User: The target is the lichenan-specific phosphotransferase enzyme IIA component from Eubacteriales: MALSLEELAAHCMEMIGYTGEGRSLVYEAVELMVADEYQAALKKIEEAEDHLSKAHEIQFLKLMSVQAGGEEIPCNMLLLHAMDILMTSTAEKDMIKTIVKAKIRKGEGVKE

The starting minibinder is: LYYYYYKIKGFLMRIVERVVEESEDDDSGITDEDVDKTAYLLLLILQILEKIMNYLHIIKFNN

Predicted complex (target, then binder):
């Protein structure tokens, strides 16, 4: 089963939308962390994870369609852009989550 | 291209873990403020890397 160009563009726009929301939430989490509001920061990161997971889901479905069809997907700058920003936004989330969780552990007397 | 991205991401994550671990030891000289600055720097680095990858995609399409 092959994706039409219109369907591919719609999926890319969905990925970009979810990714943008997730990225914004990660940046908000950093501001909360700097303001010493670590639990609020972690909550924002968890919200970001929900959005980024939806974008990843879309990406995986499209990849499966390409592989299953064996079909030439036109060189699509929108798809590559969507993939790039999803990867970088996920890396931002992962790294900021690690930092925020460490600050929470430090404040709780280091359990674990 | 993506293989190099993931190698760089892995390296940055190890740095993050090291900086966080060192911040718990006052003898290291790493403060909570230094960790905050590290977070901003990481966001900047990842944004720059994202722009580089996008630029390389454009070059490949134009060639």
């Amino acid at each position: 089963m092959a994706l039409s160009l219109e369907e591919l563009a719609a999926h890319c726009m969905e990925m970009i939308g979810y990714t943008g929301e997730g990225r914004s939430l990660v940046y908000e989490a950093v501001e909360l962390m700097v303001a010493d509001e670590y639990q609020a920061a972690l909550k924002k990161i968890e919200e970001a994870e929900d959005h980024l997971s939806k974008a990843h889901e879309i990406q995986f479905l499209k990849l499966m369609s390409v592989q299953a069809g064996g079909e030439e997907i036109p060189c699509n700058m929108l798809l590559l852009h969507a993939m790039d920003i999803l990867m970088t936004s996920t890396a931002e989330k992962d790294m900021i989550k690690t930092i925020v969780k460490a600050k929470i552990r430090k404040g709780e007397g280091v359990k674990e | 291209l993506y293989y190099y991205y993931y190698k760089i991401k892995g390296f940055l994550m190890r740095i993050v873990e090291r900086v966080v671990e060192e911040s718990e030891d006052d003898d290291s000289g790493i403060t909570d403020e230094d960790v905050d600055k590290t977070a901003y720097l990481l966001l900047l680095i990842l944004q720059i890397l994202e722009k580089i990858m996008n630029y390389l995609h454009i070059i490949k399409f134009n060639n």

Where do they meet?

Expert: Two binder helices lie across a helical target surface, where hydrophobic M77, M87, M95 and I99 sit among charged R23, D84, D94 and K103. All structures and binding effects here are computed, not measured.

User: Each step mutates the working design, the best binder so far. Is the D36E, Q47L, I58L variant tighter or looser?

Expert: Looser, by prediction. In binder helix 2, D36 forms a salt bridge with target K103, Q47 hydrogen-bonds to target Y27, and I58 meets target M77. The variant cannot be placed reliably, so the cause is unclear.

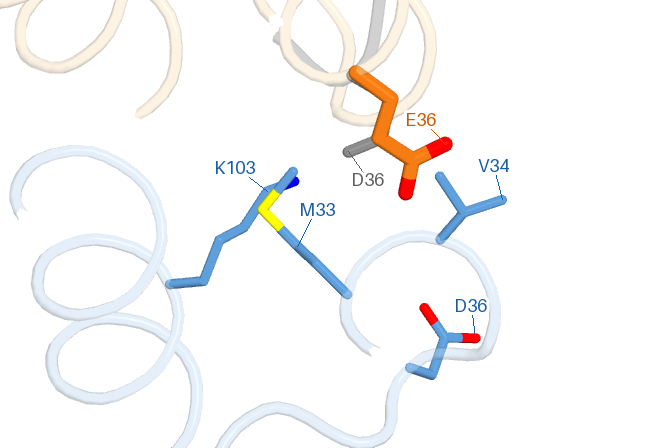
D36E near target M33, V34, D36 and K103, with the old side chain gray, the new one orange and target residues blue. Here and below, any dashes link polar atoms that lie close in one sampled model; a bond that most other predictions lack is treated as absent in the text.

User: Would swapping in D32S improve the design?

Expert: No, it is a predicted lateral change. Serine trades a salt bridge with target K106 for a hydrogen bond to target K103, perhaps an even exchange.

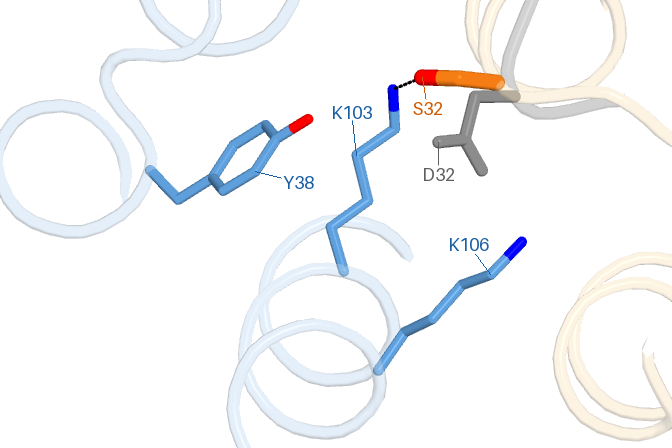
D32S beside target Y38, K103 and K106.

User: If the working design acquires E24H, which way does binding move?

Expert: It is expected to stay flat. On helix 1, glutamate grazes target A102 and R105. Histidine rests against target A102 and K106 and hydrogen-bonds to the former's backbone, without evident benefit.

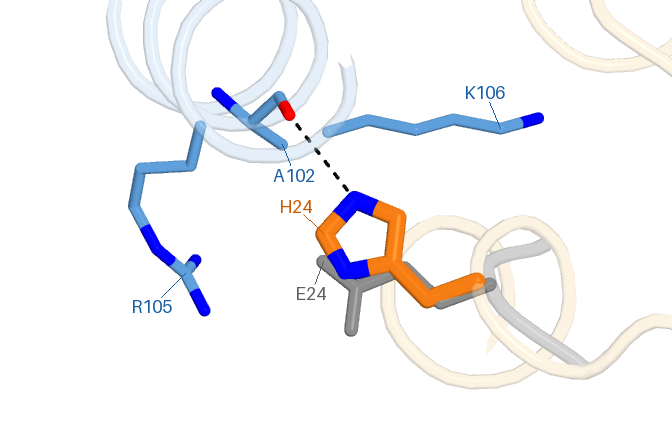
E24H beside target A102, R105 and K106.

User: How would Y40R change the interaction?

Expert: Hardly at all, as modelled. Tyrosine's packing against target V30 and V34 gives way to a salt bridge with target E31, while binder L42 loses contact with target M95. These may cancel.

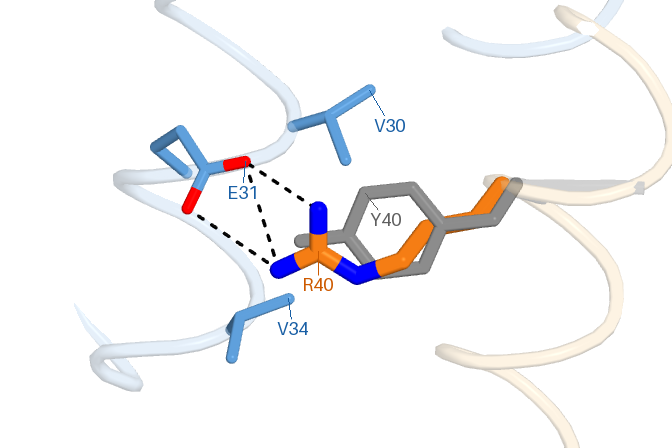
Y40R beside target V30, E31 and V34.

User: Is the F61I variant tighter or looser?

Expert: Neither; predicted affinity is similar. Near the end of helix 2, isoleucine keeps phenylalanine's contacts with target M77 and L80 and exchanges target C75 for N76, so the ring seems dispensable.

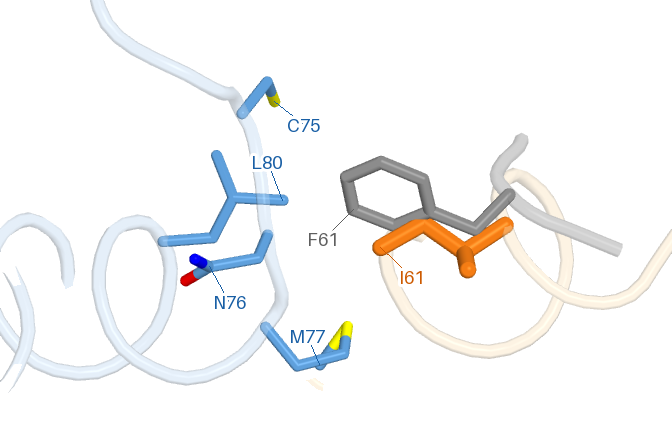
F61I beside target C75, N76, M77 and L80.

User: Would combining E24D, Y40R and F61I be an improvement?

Expert: No, the computed result is level, so the starting design stays. Binder R40 and I61 repeat their earlier contacts, while D24 only brushes target K106 instead of A102 and R105.

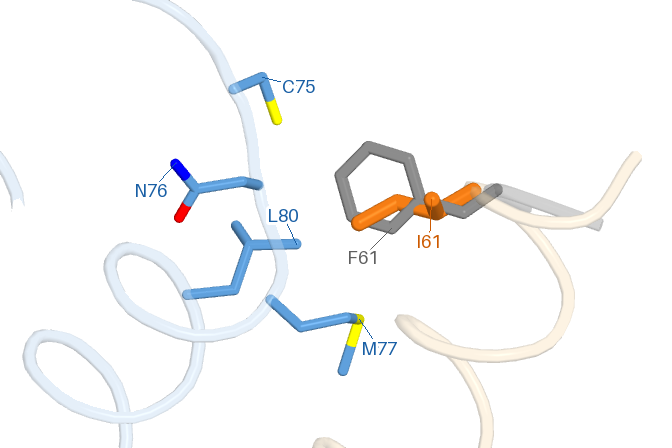
F61I within the combination, beside target C75, N76, M77 and L80.

User: With L12R, L43V and E50D, where does binding go?

Expert: Far downward in the prediction, with no dependable structure. Binder L12 ordinarily meets target M95, L43 meets target Y27, E92 and I96, and E50 pairs with target R23. Burying a charge or shortening those reaching side chains could be responsible.

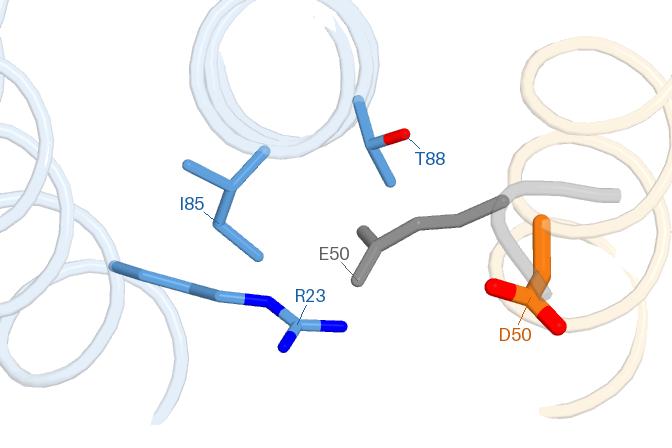
E50D beside target R23, I85 and T88.

User: What would V20Y, D36W and F61V do?

Expert: They would greatly weaken modelled binding, leaving the placement uncertain. Tyrosine may crowd target I99 and A102 where valine fits, tryptophan cannot keep the salt bridge to target K103, and binder V61 offers target M77 less surface.

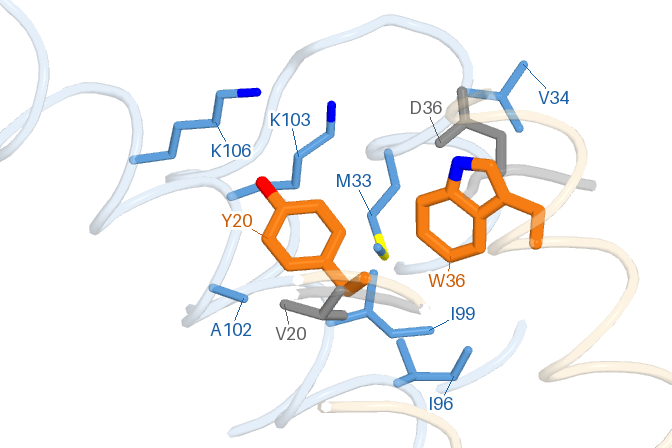
D36W and V20Y near target V34, I99, A102 and K103.

User: Is the L12V, Y40V, H57V variant tighter or looser?

Expert: Predicted to be looser, with its geometry unresolved. Valines may fall short of target M95, V30 and L80, which the original residues reach, and cannot reproduce binder H57's hydrogen bond to target D84.

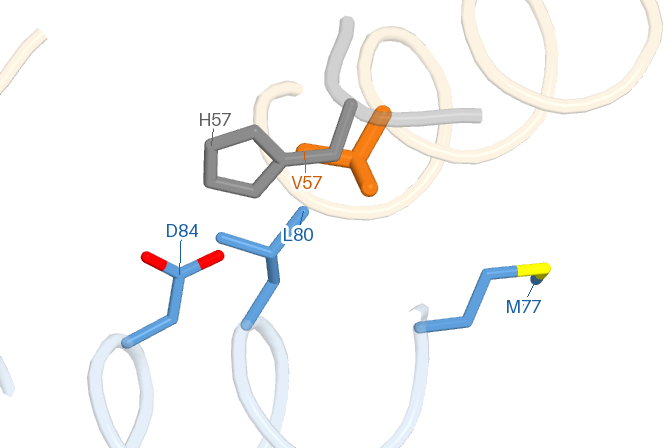
H57V beside target M77, L80 and D84.

User: Would switching to A39L, L42F and L43T help?

Expert: No, it is a large predicted setback, without a trustworthy pose. Binder A39 sits close to target M33, I96 and I99, and L42 against target M95, so extra bulk may clash. Threonine may also forfeit binder L43's hydrophobic packing.

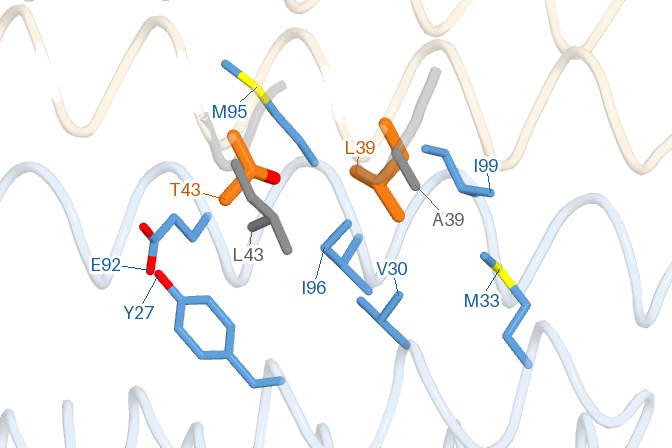
A39L and L43T laid onto the earlier design's pose, near target Y27, M33, I96 and I99.

User: Suppose it acquires A39E, L42V and Q47E. Which way then?

Expert: Sharply downward, as computed, and the new contacts are uncertain. Plausibly, binder E39 brings charge into a hydrophobic patch, V42 retreats from target M95, and E47 alters the hydrogen bond to target Y27.

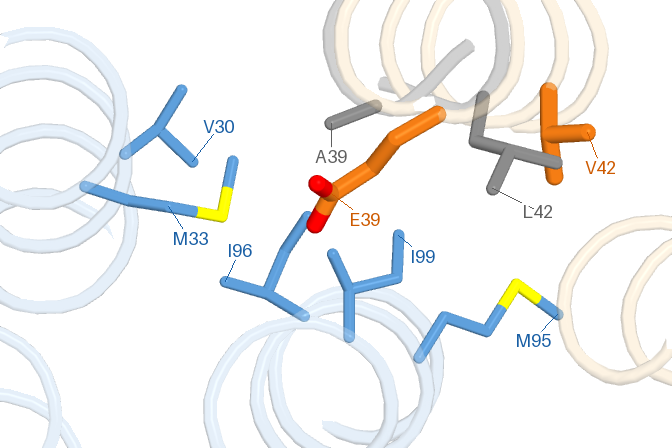
L42V and A39E laid onto the earlier design's pose, near target M33, M95, I96 and I99.

User: How would A39S affect the interaction?

Expert: Little change is expected. Like alanine, serine is small and only skims target M33, I96 and I99. Binder D32 and Y40 gain polar contacts, while L42 slips from target M95.

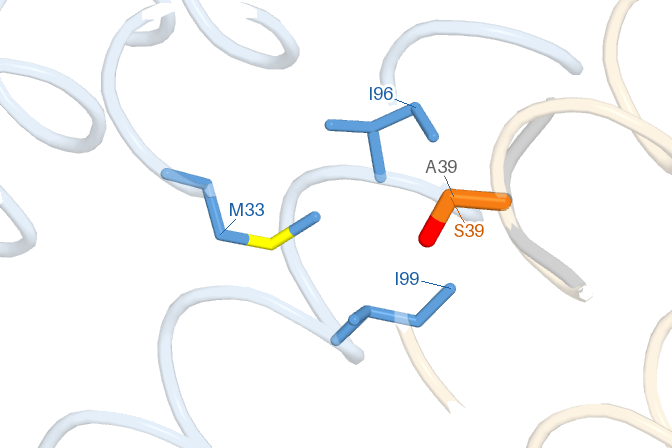
A39S beside target M33, I96 and I99.

User: Is the S23Y variant tighter or looser?

Expert: Tighter by prediction, and it becomes the working design. This helix 1 position keeps its backbone hydrogen bond to target K106, and the ring now lies against target A102, K103 and K106, probably exploiting the lysines' hydrocarbon stems. The salt bridge to target K106 passes from binder D32 to D26.

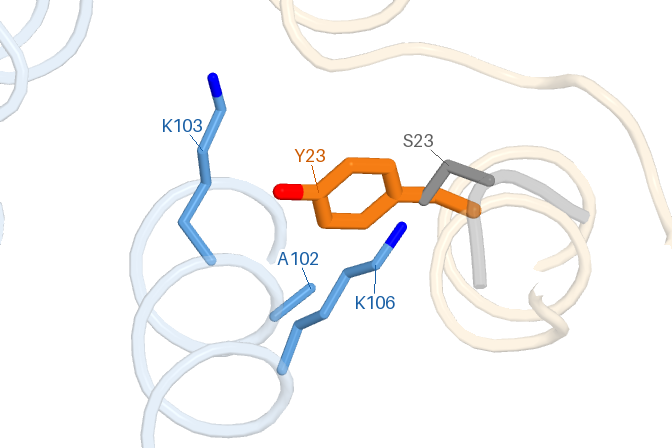
S23Y beside target A102, K103 and K106.

User: Would adding Y40R, I48E and F61E improve on that?

Expert: Yes, a predicted improvement, and all three carry forward. Binder R40 again trades packing for a salt bridge with target E31, E61 keeps target M77 but not N76, and position 48 has no persistent target contact either way. Y40R alone is neutral in the starting design, and these contacts do not explain the gain.

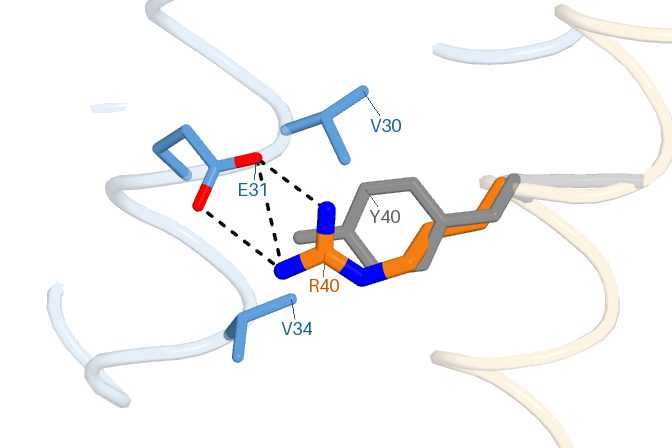
Y40R within this combination, beside target V30, E31 and V34.

User: If this working design acquires Y5F, where does binding move?

Expert: Probably nowhere, as modelled. Losing the hydroxyl removes a hydrogen bond to target M87's backbone, but the ring contacts target M87 and T88. Binder K9 and E50 gain polar contacts and D26 loses its salt bridge. The mutation is not kept at this step.

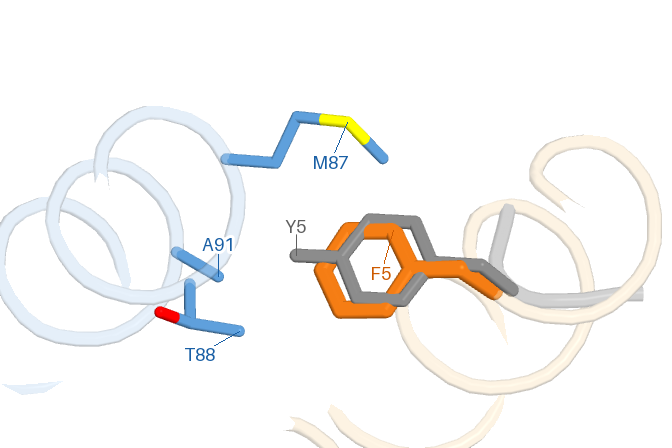
Y5F beside target M87, T88 and A91.

User: How would V16I, D32W and I58V change things?

Expert: They would weaken predicted binding. Binder W32 gains contact with target M33, Y38 and I99 but gives up the salt bridge to target K103. Binder I16 keeps target I99 while losing M95 and T98, and position 58 remains marginal. The losses apparently outweigh the gains.

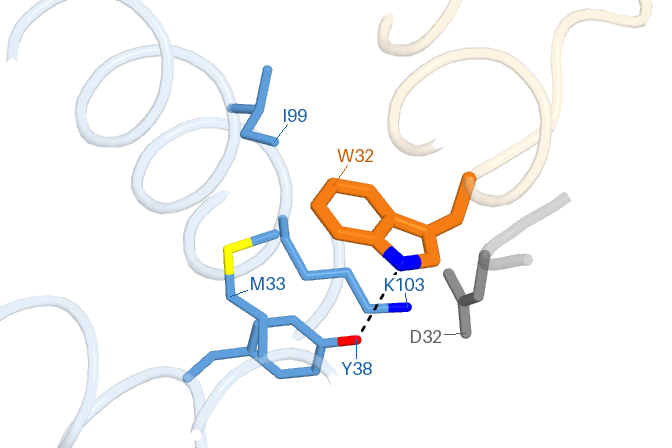
D32W beside target M33, Y38, I99 and K103.

User: Is the Y5M, V16R, D32L variant tighter or looser?

Expert: Much looser by prediction, with no reliable arrangement. Arginine may force bulk and charge against target M95 and I99, leucine cannot pair with target K103, and methionine lacks the hydroxyl that bonds to target M87.

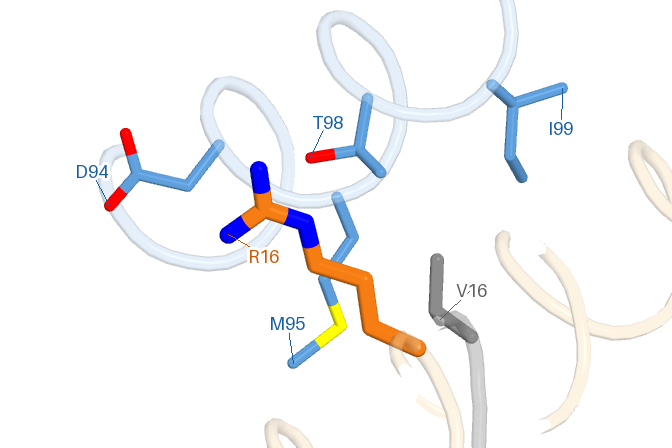
V16R laid onto the earlier design's pose, near target D94, M95, T98 and I99.

User: Would E50W, H57F and E61N make a better binder?

Expert: No, a computed setback. Binder W50 loses the salt bridge to target R23, F57 keeps its packing but loses the hydrogen bond to target D84, and N61 scarcely reaches target M77. Aromatic surface seems a poor substitute for those polar pairings.

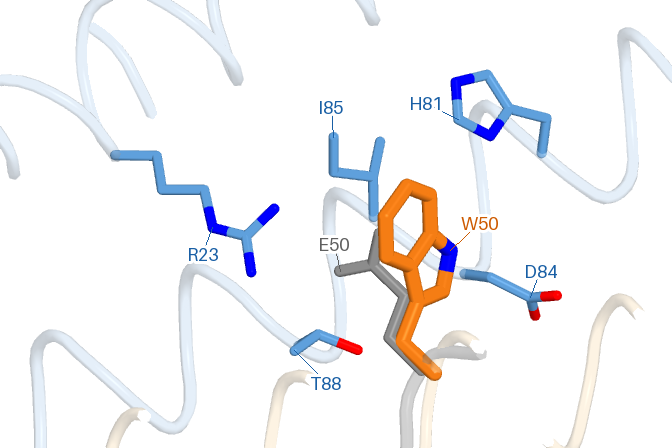
E50W beside target R23, H81, D84, I85 and T88.

User: With Y2R, Y5F and I58F, which direction does binding take?

Expert: Upward in the prediction, and all three are kept. Binder F58 settles against target M77, which isoleucine only grazes. Binder R2 keeps target M87 but loses M83 and D84, while F5 again exchanges its hydrogen bond for contact with target T88. Y5F alone is neutral, suggesting that the other mutations or the combination matter.

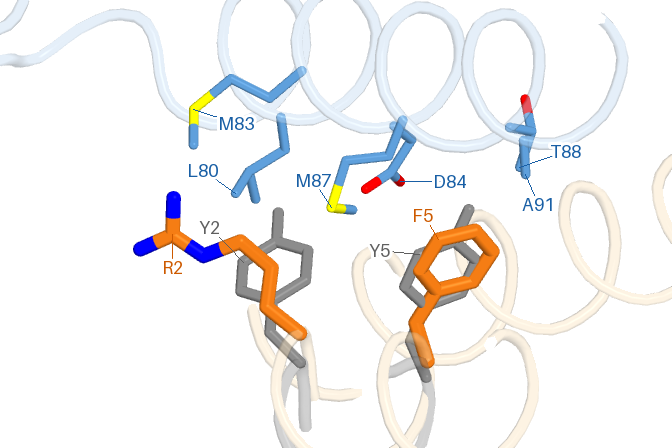
Y5F and Y2R near target M83, D84, M87 and T88.

User: Which design is best overall?

Expert: The one carrying Y2R, Y5F, S23Y, Y40R, I48E, I58F and F61E, confidently modelled and predicted to bind far better than the start: LRYYFYKIKGFLMRIVERVVEEYEDDDSGITDEDVDKTARLLLLILQELEKIMNYLHFIKENN

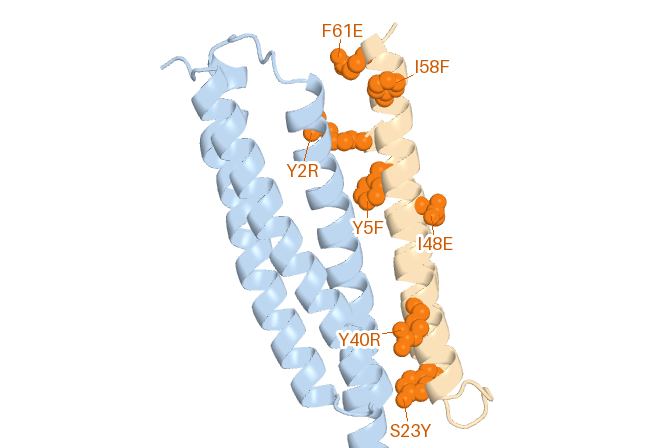
The final complex, with the target pale blue, the binder pale orange and the mutated side chains as orange spheres.

User: What does this target want from a binder?

Expert: The predictions favor a hydrophobic middle, with binder L12, V16, V20, L42 and L43 covering target M95, I96 and I99, and a small residue at binder position 39. Around it they favor polar partners: binder D32 and D36 for target K103, Q47 for target Y27, E50 for target R23, and H57 for target D84.

Tyrosine at binder position 23 is the only predicted gain isolated to one mutation. Binder R40 near target E31 and F58 against target M77 belong to favorable combinations, and binder position 61 tolerates varied chemistry. The predictions disfavor charge or bulk in the middle, shortened leucines and removal of the polar partners, though those warnings all come from mutations made together.